Interviewer: The target is damage-inducible protein DinB from the FCB group: MTLADRYRRWFEFEQDAHARVLASLDTVSLKNRDEQAFLESVELYAHMMSARLFWLYRFGVTELGPKGLFPTGVSLEELEDVAADTHATWADYLDRLDQAELDRIFEYKSEEGEVYSNSVEDILTQLFHHSAYHRGQIASRLKSLGGTPEPTDFVFWARTQVG

The starting design is an 87-residue minibinder: SARRRRRKRRLAFRLRVLLYRRLRQPASAPVDTSDLEAAFDRMTPETVSAVMEALIQYGKRAKVLTPEGEAALRSFAPDLIEFVREN

Computed backbone of the complex, before any changes:
């Protein structure tokens, strides 16, 4: 089991988790979908996809980045399409992931113009934690609207029933 | 090919969403779509179209298919039809 296999496995979990969260948006009744908490849940989901698309663009995998990191006004149909595209493109990149790519140092500028660097490995680790953080924010908001978000704990995905 | 592999990945993600959205039970176990994907490898566009329309009409007649469920199936069907076109 290589380190690259670890990140591929984590991404398999995330595809499942992100699909569950997207479906969980539908558990909020139509009358509550104009509420600020619902709009924020859609925006947070879109933000998770934009962050992943932004890194694909920075890695040179795609020719165009997202229009912005915090898109607004995204329909549920559009959100599902963007999510499907984002996950398919990440899967293609991760299929080719090896130790040399994990060790690659990637430089970027902050909004304030400061130059930073990270290994690709740290960026993949960041994306894993970043998505978990936002899934929690979405779940809390959906619950506040009478929705029934599915749990997306890693251990529930990874466990095997014995007996 | 790389293009077919990408289409299959998109389809798998959309299938997970469909299952969790409309067909789910309260469950902690992840959905494994491999058997369904393998079955799709053996289908034709005509078969997919016929089965999908029949399921939609049956579900509506039996009052077990919501408008949202119908929309989800109709949104999924073109991706599946395009995938099986290469069979």
């Amino acid at each position: 089991m290589t380190l690259a296999d670890r990140y591929r496995r984590w991404f398999e979990f995330e595809q499942d988790a992100h699909a569950r969260v997207l479906a969980s948006l539908d558990t909020v009744s139509l009358k509550n979908r104009d509420e600020q908490a619902f709009l924020e849940s859609v925006e947070l989901y879109a933000h998770m996809m934009s962050a992943r698309l932004f890194w694909l663009y920075r890695f040179g995998v795609t020719e165009l980045g997202p229009k912005g990191l915090f898109p607004t006004g995204v329909s549920l149909e559009e959100l599902e399409d963007v999510a499907a595209d984002t996950h398919a493109t990440w899967a293609d990149y991760l299929d080719r992931l090896d130790q040399a790519e994990l060790d690659r140092i990637f430089e970027y500028k902050s909004e304030e113009g400061e130059v930073y660097s990270n290994s690709v490995e740290d960026i993949l680790t960041q994306l894993f934690h970043h998505s978990a953080y936002h899934r929690g924010q979405i779940a809390s908001r959906l619950k506040s609207l009478g929705g029934t978000p599915e749990p997306t704990d890693f251990v529930f995905w990874a466990r095997t029933q014995v007996g | 090919s790389a293009r077919r592999r990408r289409r299959k990945r998109r389809l798998a993600f959309r299938l997970r969403v469909l299952l969790y959205r409309r067909l789910r039970q309260p469950a902690s176990a992840p959905v494994d779509t491999s058997d369904l994907e393998a079955a799709f490898d053996r289908m034709t566009p005509e078969t997919v179209s016929a089965v999908m329309e029949a399921l939609i009409q049956y579900g509506k007649r039996a009052k077990v298919l919501t408008p949202e469920g119908e929309a989800a199936l109709r949104s999924f069907a073109p991706d599946l039809i395009e995938f099986v076109r290469e069979n």

Where do they meet?

Designer: The binder's first helix lies across a mostly helical target surface, where alanines are flanked by acids such as Asp26, Asp85 and Asp92. The following binder loop reaches target Arg20 and Trp157. All structures and binding outcomes here are predictions, with no measured affinities behind them.

Interviewer: Binder Arg6 forms salt bridges with target Asp85 and Asp92, and Arg21 with Asp26 and Glu80. Is the predicted effect of R6K with R21N positive, negative or null?

Designer: Negative. The variant has no reliable pose. Asparagine cannot keep those salt bridges, and lysine offers fewer hydrogen bonds than arginine, so either could be responsible.

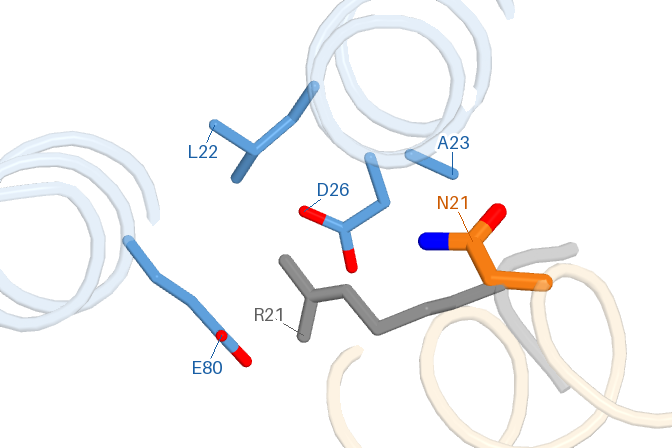
R21N overlaid on the earlier pose near Leu22, Ala23, Asp26 and Glu80, with the old side chain gray, the new orange and target residues blue. Each close-up shows one of several predicted models, with close polar atoms joined by dashes; only those that persist from model to model count as bonds in the text.

Interviewer: In the binder's loop, Gln25 makes no lasting contact and Ala27 grazes target Arg20 and Glu150. Do Q25I and A27P leave predicted binding better or worse?

Designer: Much better, so this becomes the working design. Ile25 hydrogen-bonds through its backbone to target Arg20, and Pro27 rests on Phe156. Proline may stiffen the loop, though the two mutations share the credit.

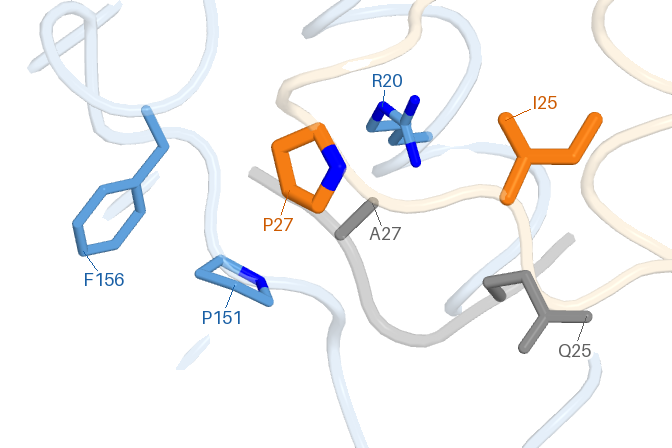
Q25I and A27P near target Arg20, Pro151 and Phe156.

Interviewer: Binder Tyr20 lies against target Asp16, Ala19 and Arg20, hydrogen-bonding to both charged residues. How would you describe the impact of Y20G?

Designer: Strongly negative, most likely, and the model finds no convincing pose. Glycine removes both ring and hydroxyl, and probably weakens the helix.

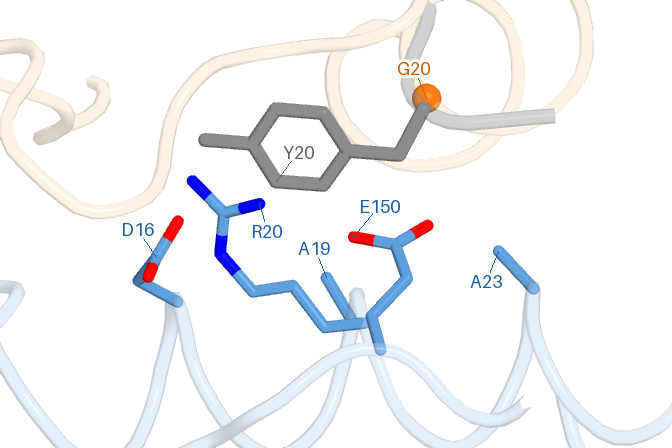
Y20G near target Asp16, Ala19 and Arg20.

Interviewer: Binder Arg10 pairs with target Asp85, while Phe13 covers Ala19, Ala83, Ala84 and His87. What is the expected effect of R10W with F13L?

Designer: Very negative, with no dependable pose. Tryptophan gives up a salt bridge, and leucine may cover the alanine patch less fully. Their effects can't be separated.

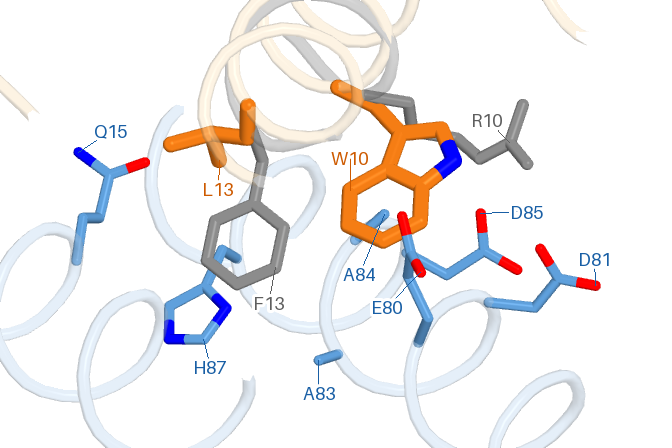
R10W and F13L overlaid on the earlier pose near target Ala83, Ala84, Asp85 and His87.

Interviewer: Binder Arg16 forms salt bridges with target Glu12 and Asp16; loop residue Asp32 has no stable partner. Is modelled binding better or worse with R16Q and D32F?

Designer: Better, and both are kept. Gln16 hydrogen-bonds to target Asp16, and Phe32 meets Trp157. Replacing an acid with a ring beside that tryptophan plausibly offsets the lost salt bridges.

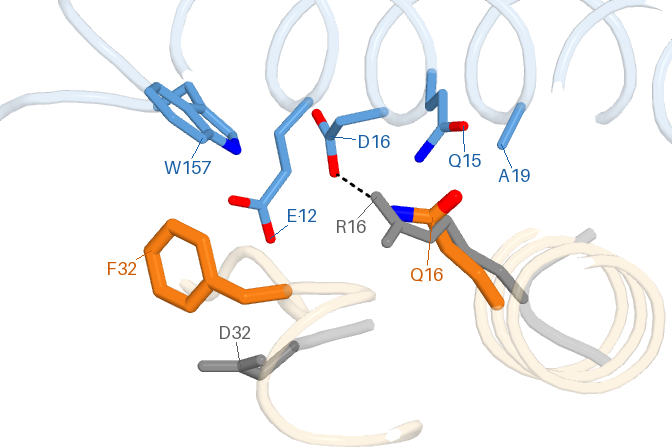
R16Q and D32F near target Glu12, Asp16 and Trp157.

Interviewer: Binder Phe13 now also reaches target Gln15 and Leu22, while Val31 brushes Asp16. What impact do you expect from F13S with V31Y?

Designer: A large negative one, most likely. Ser13 touches only target Ala84, and Tyr31 leans on Glu12. I suspect the uncovered nonpolar patch, although neither mutation appears alone.

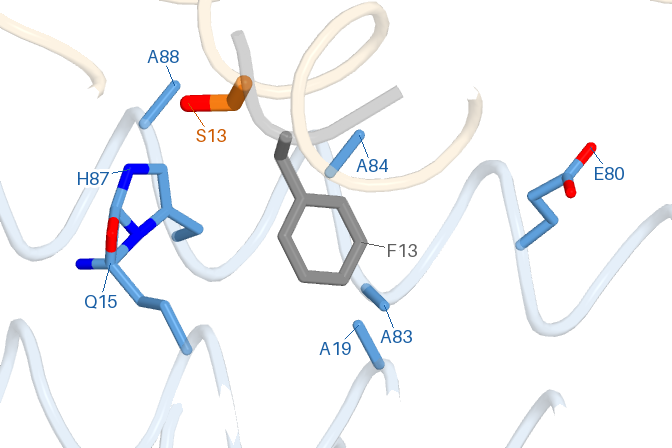
F13S near target Ala19, Ala83, Ala84 and His87.

Interviewer: Binder Arg5 only skims target Asp95, as Ala29 does Arg20. Are R5Y and A29D predicted to be positive, negative or null?

Designer: Strongly negative. Neither new residue finds a lasting partner, and binder Arg9 loses its salt bridge to target Asp92. Making the binder less positive may suit this acidic surface poorly, but the contacts don't fully explain the drop.

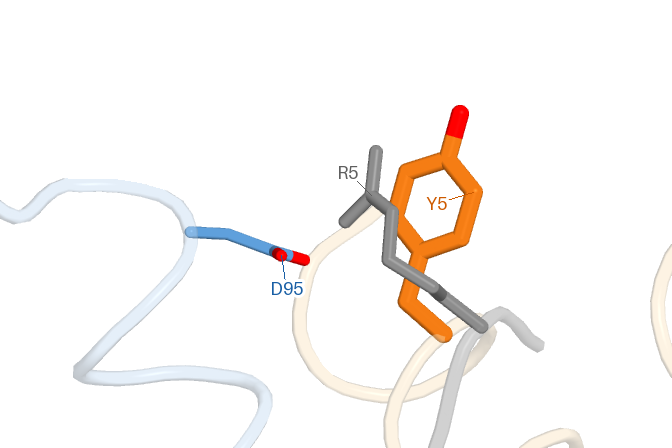
R5Y near target Asp95.

Interviewer: Binder Arg6 still bridges target Asp85 and Asp92 and contacts Ala88 and Thr89. Does R6H leave predicted binding better or worse?

Designer: Better, so it joins the working design. His6 hydrogen-bonds to both aspartates and sits against Ala88 and Thr89. A compact polar ring seems to fit here without needing salt bridges.

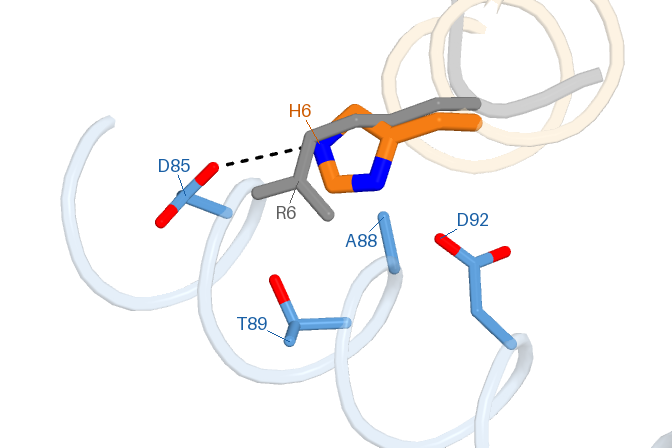
R6H among target Asp85, Ala88, Thr89 and Asp92.

Interviewer: Binder Pro30 rests on target Trp157. How would you describe the impact of P30E?

Designer: Very negative, the model suggests. Glu30 only grazes target Phe156, Trp157 and Arg159, and the loop loses its backbone hydrogen bonds to Arg20. Proline probably supplies both a nonpolar contact and the loop's shape.

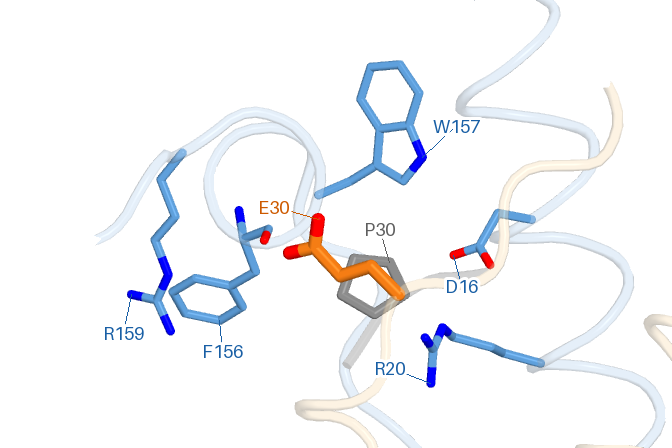
P30E near target Phe156, Trp157 and Arg159.

Interviewer: Binder Arg5 lies at the fringe near target Asp95, and Val17 touches Ala19, Leu22 and Glu80. What is the computed effect of R5K with V17Y?

Designer: Negative. Lys5 pairs with target Asp95 and Tyr17 extends to Ala83 and Ala84, but binder Phe13 loses contact with Ala19. The larger ring may crowd its neighbor.

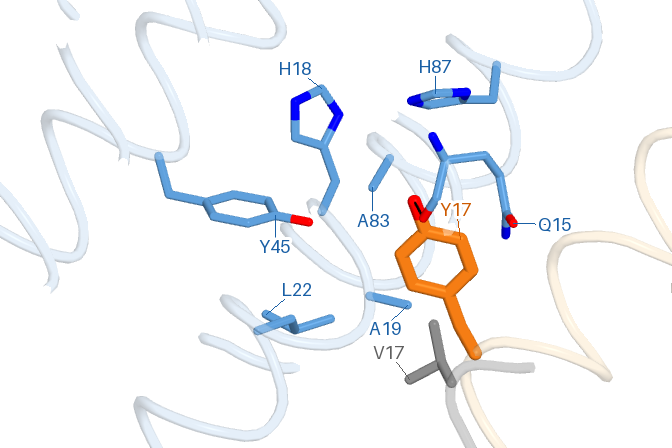
V17Y near target Ala19, Leu22 and Ala83.

Interviewer: Binder Ala29 and Val31 make glancing contacts, while Ser34, in the second helix, hydrogen-bonds to target Glu12. Better or worse with A29S, V31L and S34V?

Designer: Predicted to be much worse. None holds a contact, and the loop's backbone bonds to target Arg20 disappear. Losing serine's hydroxyl may matter, but any of the three could disturb the loop.

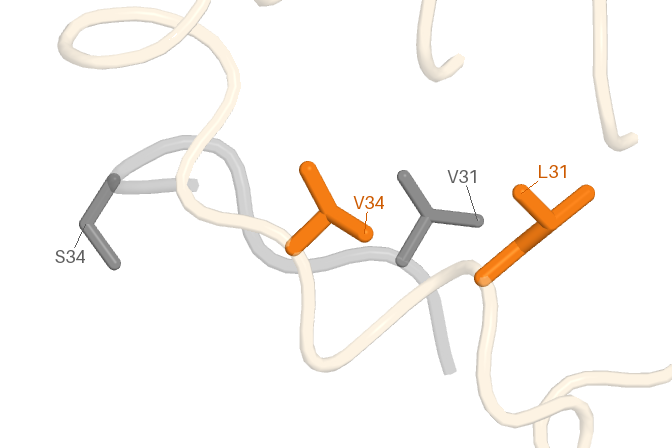
V31L and S34V, with the old binder overlaid on the new pose and no target residue close enough to draw.

Interviewer: Binder His6 bonds to target Asp85 and Asp92, and Pro27 now touches Arg20, Glu150 and Pro151. What impact should H6R with P27G have?

Designer: Negative, most likely. Arg6 regains its salt bridges, but Gly27 hardly reaches target Glu150, and the loop's backbone releases Arg20. Arginine already fared worse than histidine here, and glycine probably loosens the loop.

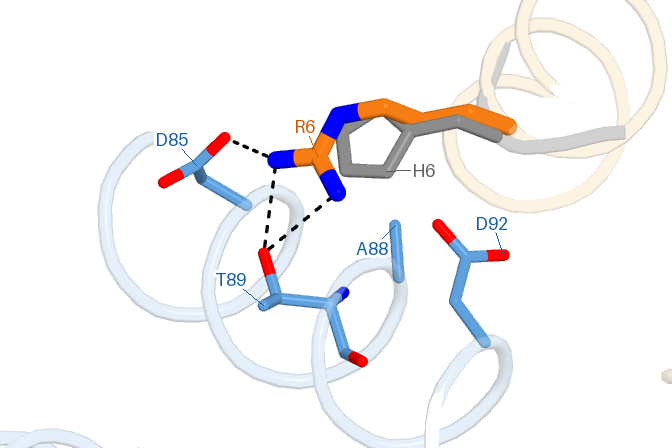
H6R near target Asp85, Ala88, Thr89 and Asp92.

Interviewer: Binder Arg22, in the first helix, has no regular target partner. Is R22A positive, negative or null?

Designer: Predicted to be about null, so arginine stays. Ala22 makes no contact either, which suggests this side chain contributes little.

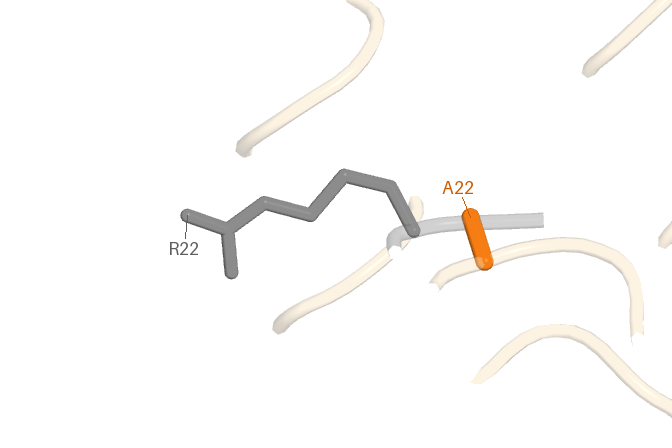
R22A, with no target residue close enough to draw.

Interviewer: Binder Ser28 and Asp41 lack stable contacts, while Thr33 hydrogen-bonds to target Gln15 and, through its backbone, Glu12. Do S28G, T33A and D41S leave predicted binding better or worse?

Designer: Better, and all three are carried forward. Gly28 brushes target Phe156, Ala33 keeps only the backbone bond, and Ser41 stays clear. Binder Phe13 gains contact with target His18 and Leu22, perhaps seating more snugly, but no single mutation explains the gain.

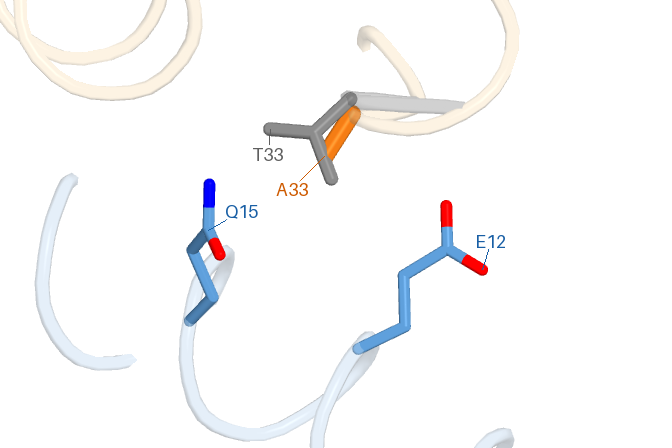
T33A near target Glu12 and Gln15.

Interviewer: Binder Arg5 now forms salt bridges with target Asp92 and Asp95. How would you describe the impact of R5K alone?

Designer: Negligible in the model, so Arg5 remains. Lys5 keeps only the Asp95 bridge, and either positive residue seems adequate. That points toward V17Y as the cause of the earlier paired loss, though the background differs.

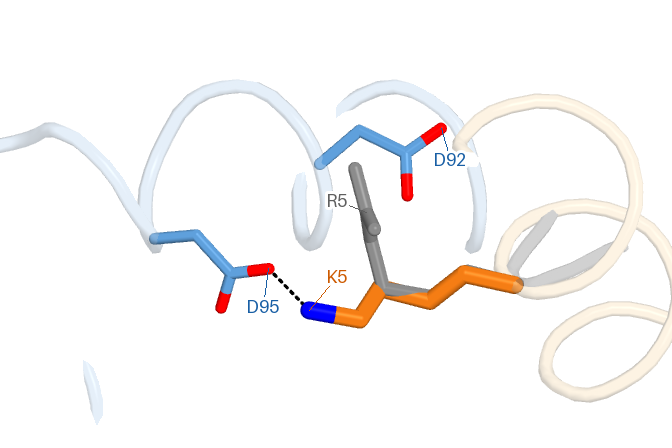
R5K near target Asp92 and Asp95.

Interviewer: Which design is best overall?

Designer: The one carrying R6H, R16Q, Q25I, A27P, S28G, D32F, T33A and D41S. It has a confidently modelled interface and is predicted to bind far better than the start: SARRRHRKRRLAFRLQVLLYRRLRIPPGAPVFASDLEAAFSRMTPETVSAVMEALIQYGKRAKVLTPEGEAALRSFAPDLIEFVREN

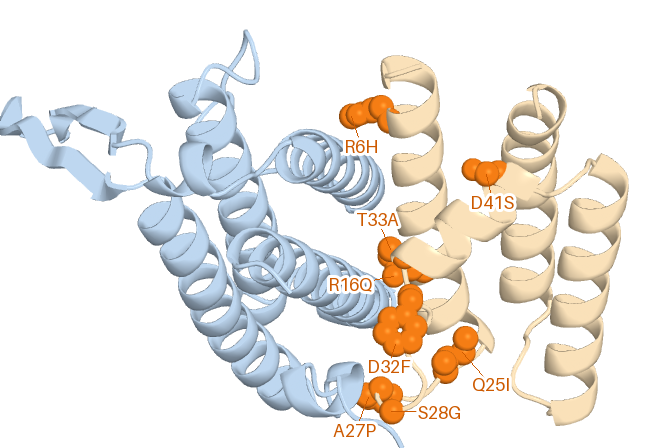
The final complex, with the target pale blue, the binder pale orange and side chains that differ from the start as orange spheres.

Interviewer: What does this target want from a binder?

Designer: Along the first helix, the predictions favor Phe13 over the target's alanine patch, a modest nonpolar residue at 17, and Tyr20 against target Asp16 and Arg20. Around them, positive side chains at binder positions 5, 9, 10 and 21 meet the target's aspartates, while position 6 prefers histidine to arginine.

Beyond the helix, they favor binder Pro27, Pro30 and Phe32 against target Phe156 and Trp157, with the loop's backbone bonded to target Arg20 and binder Ser34 to Glu12.

They argue against stripping the ring from binder position 20 or putting glutamate at 30. More tentatively, since these mutations come in groups, avoid shrinking 13, enlarging 17, placing glycine at 27 or removing the hydroxyl at 34.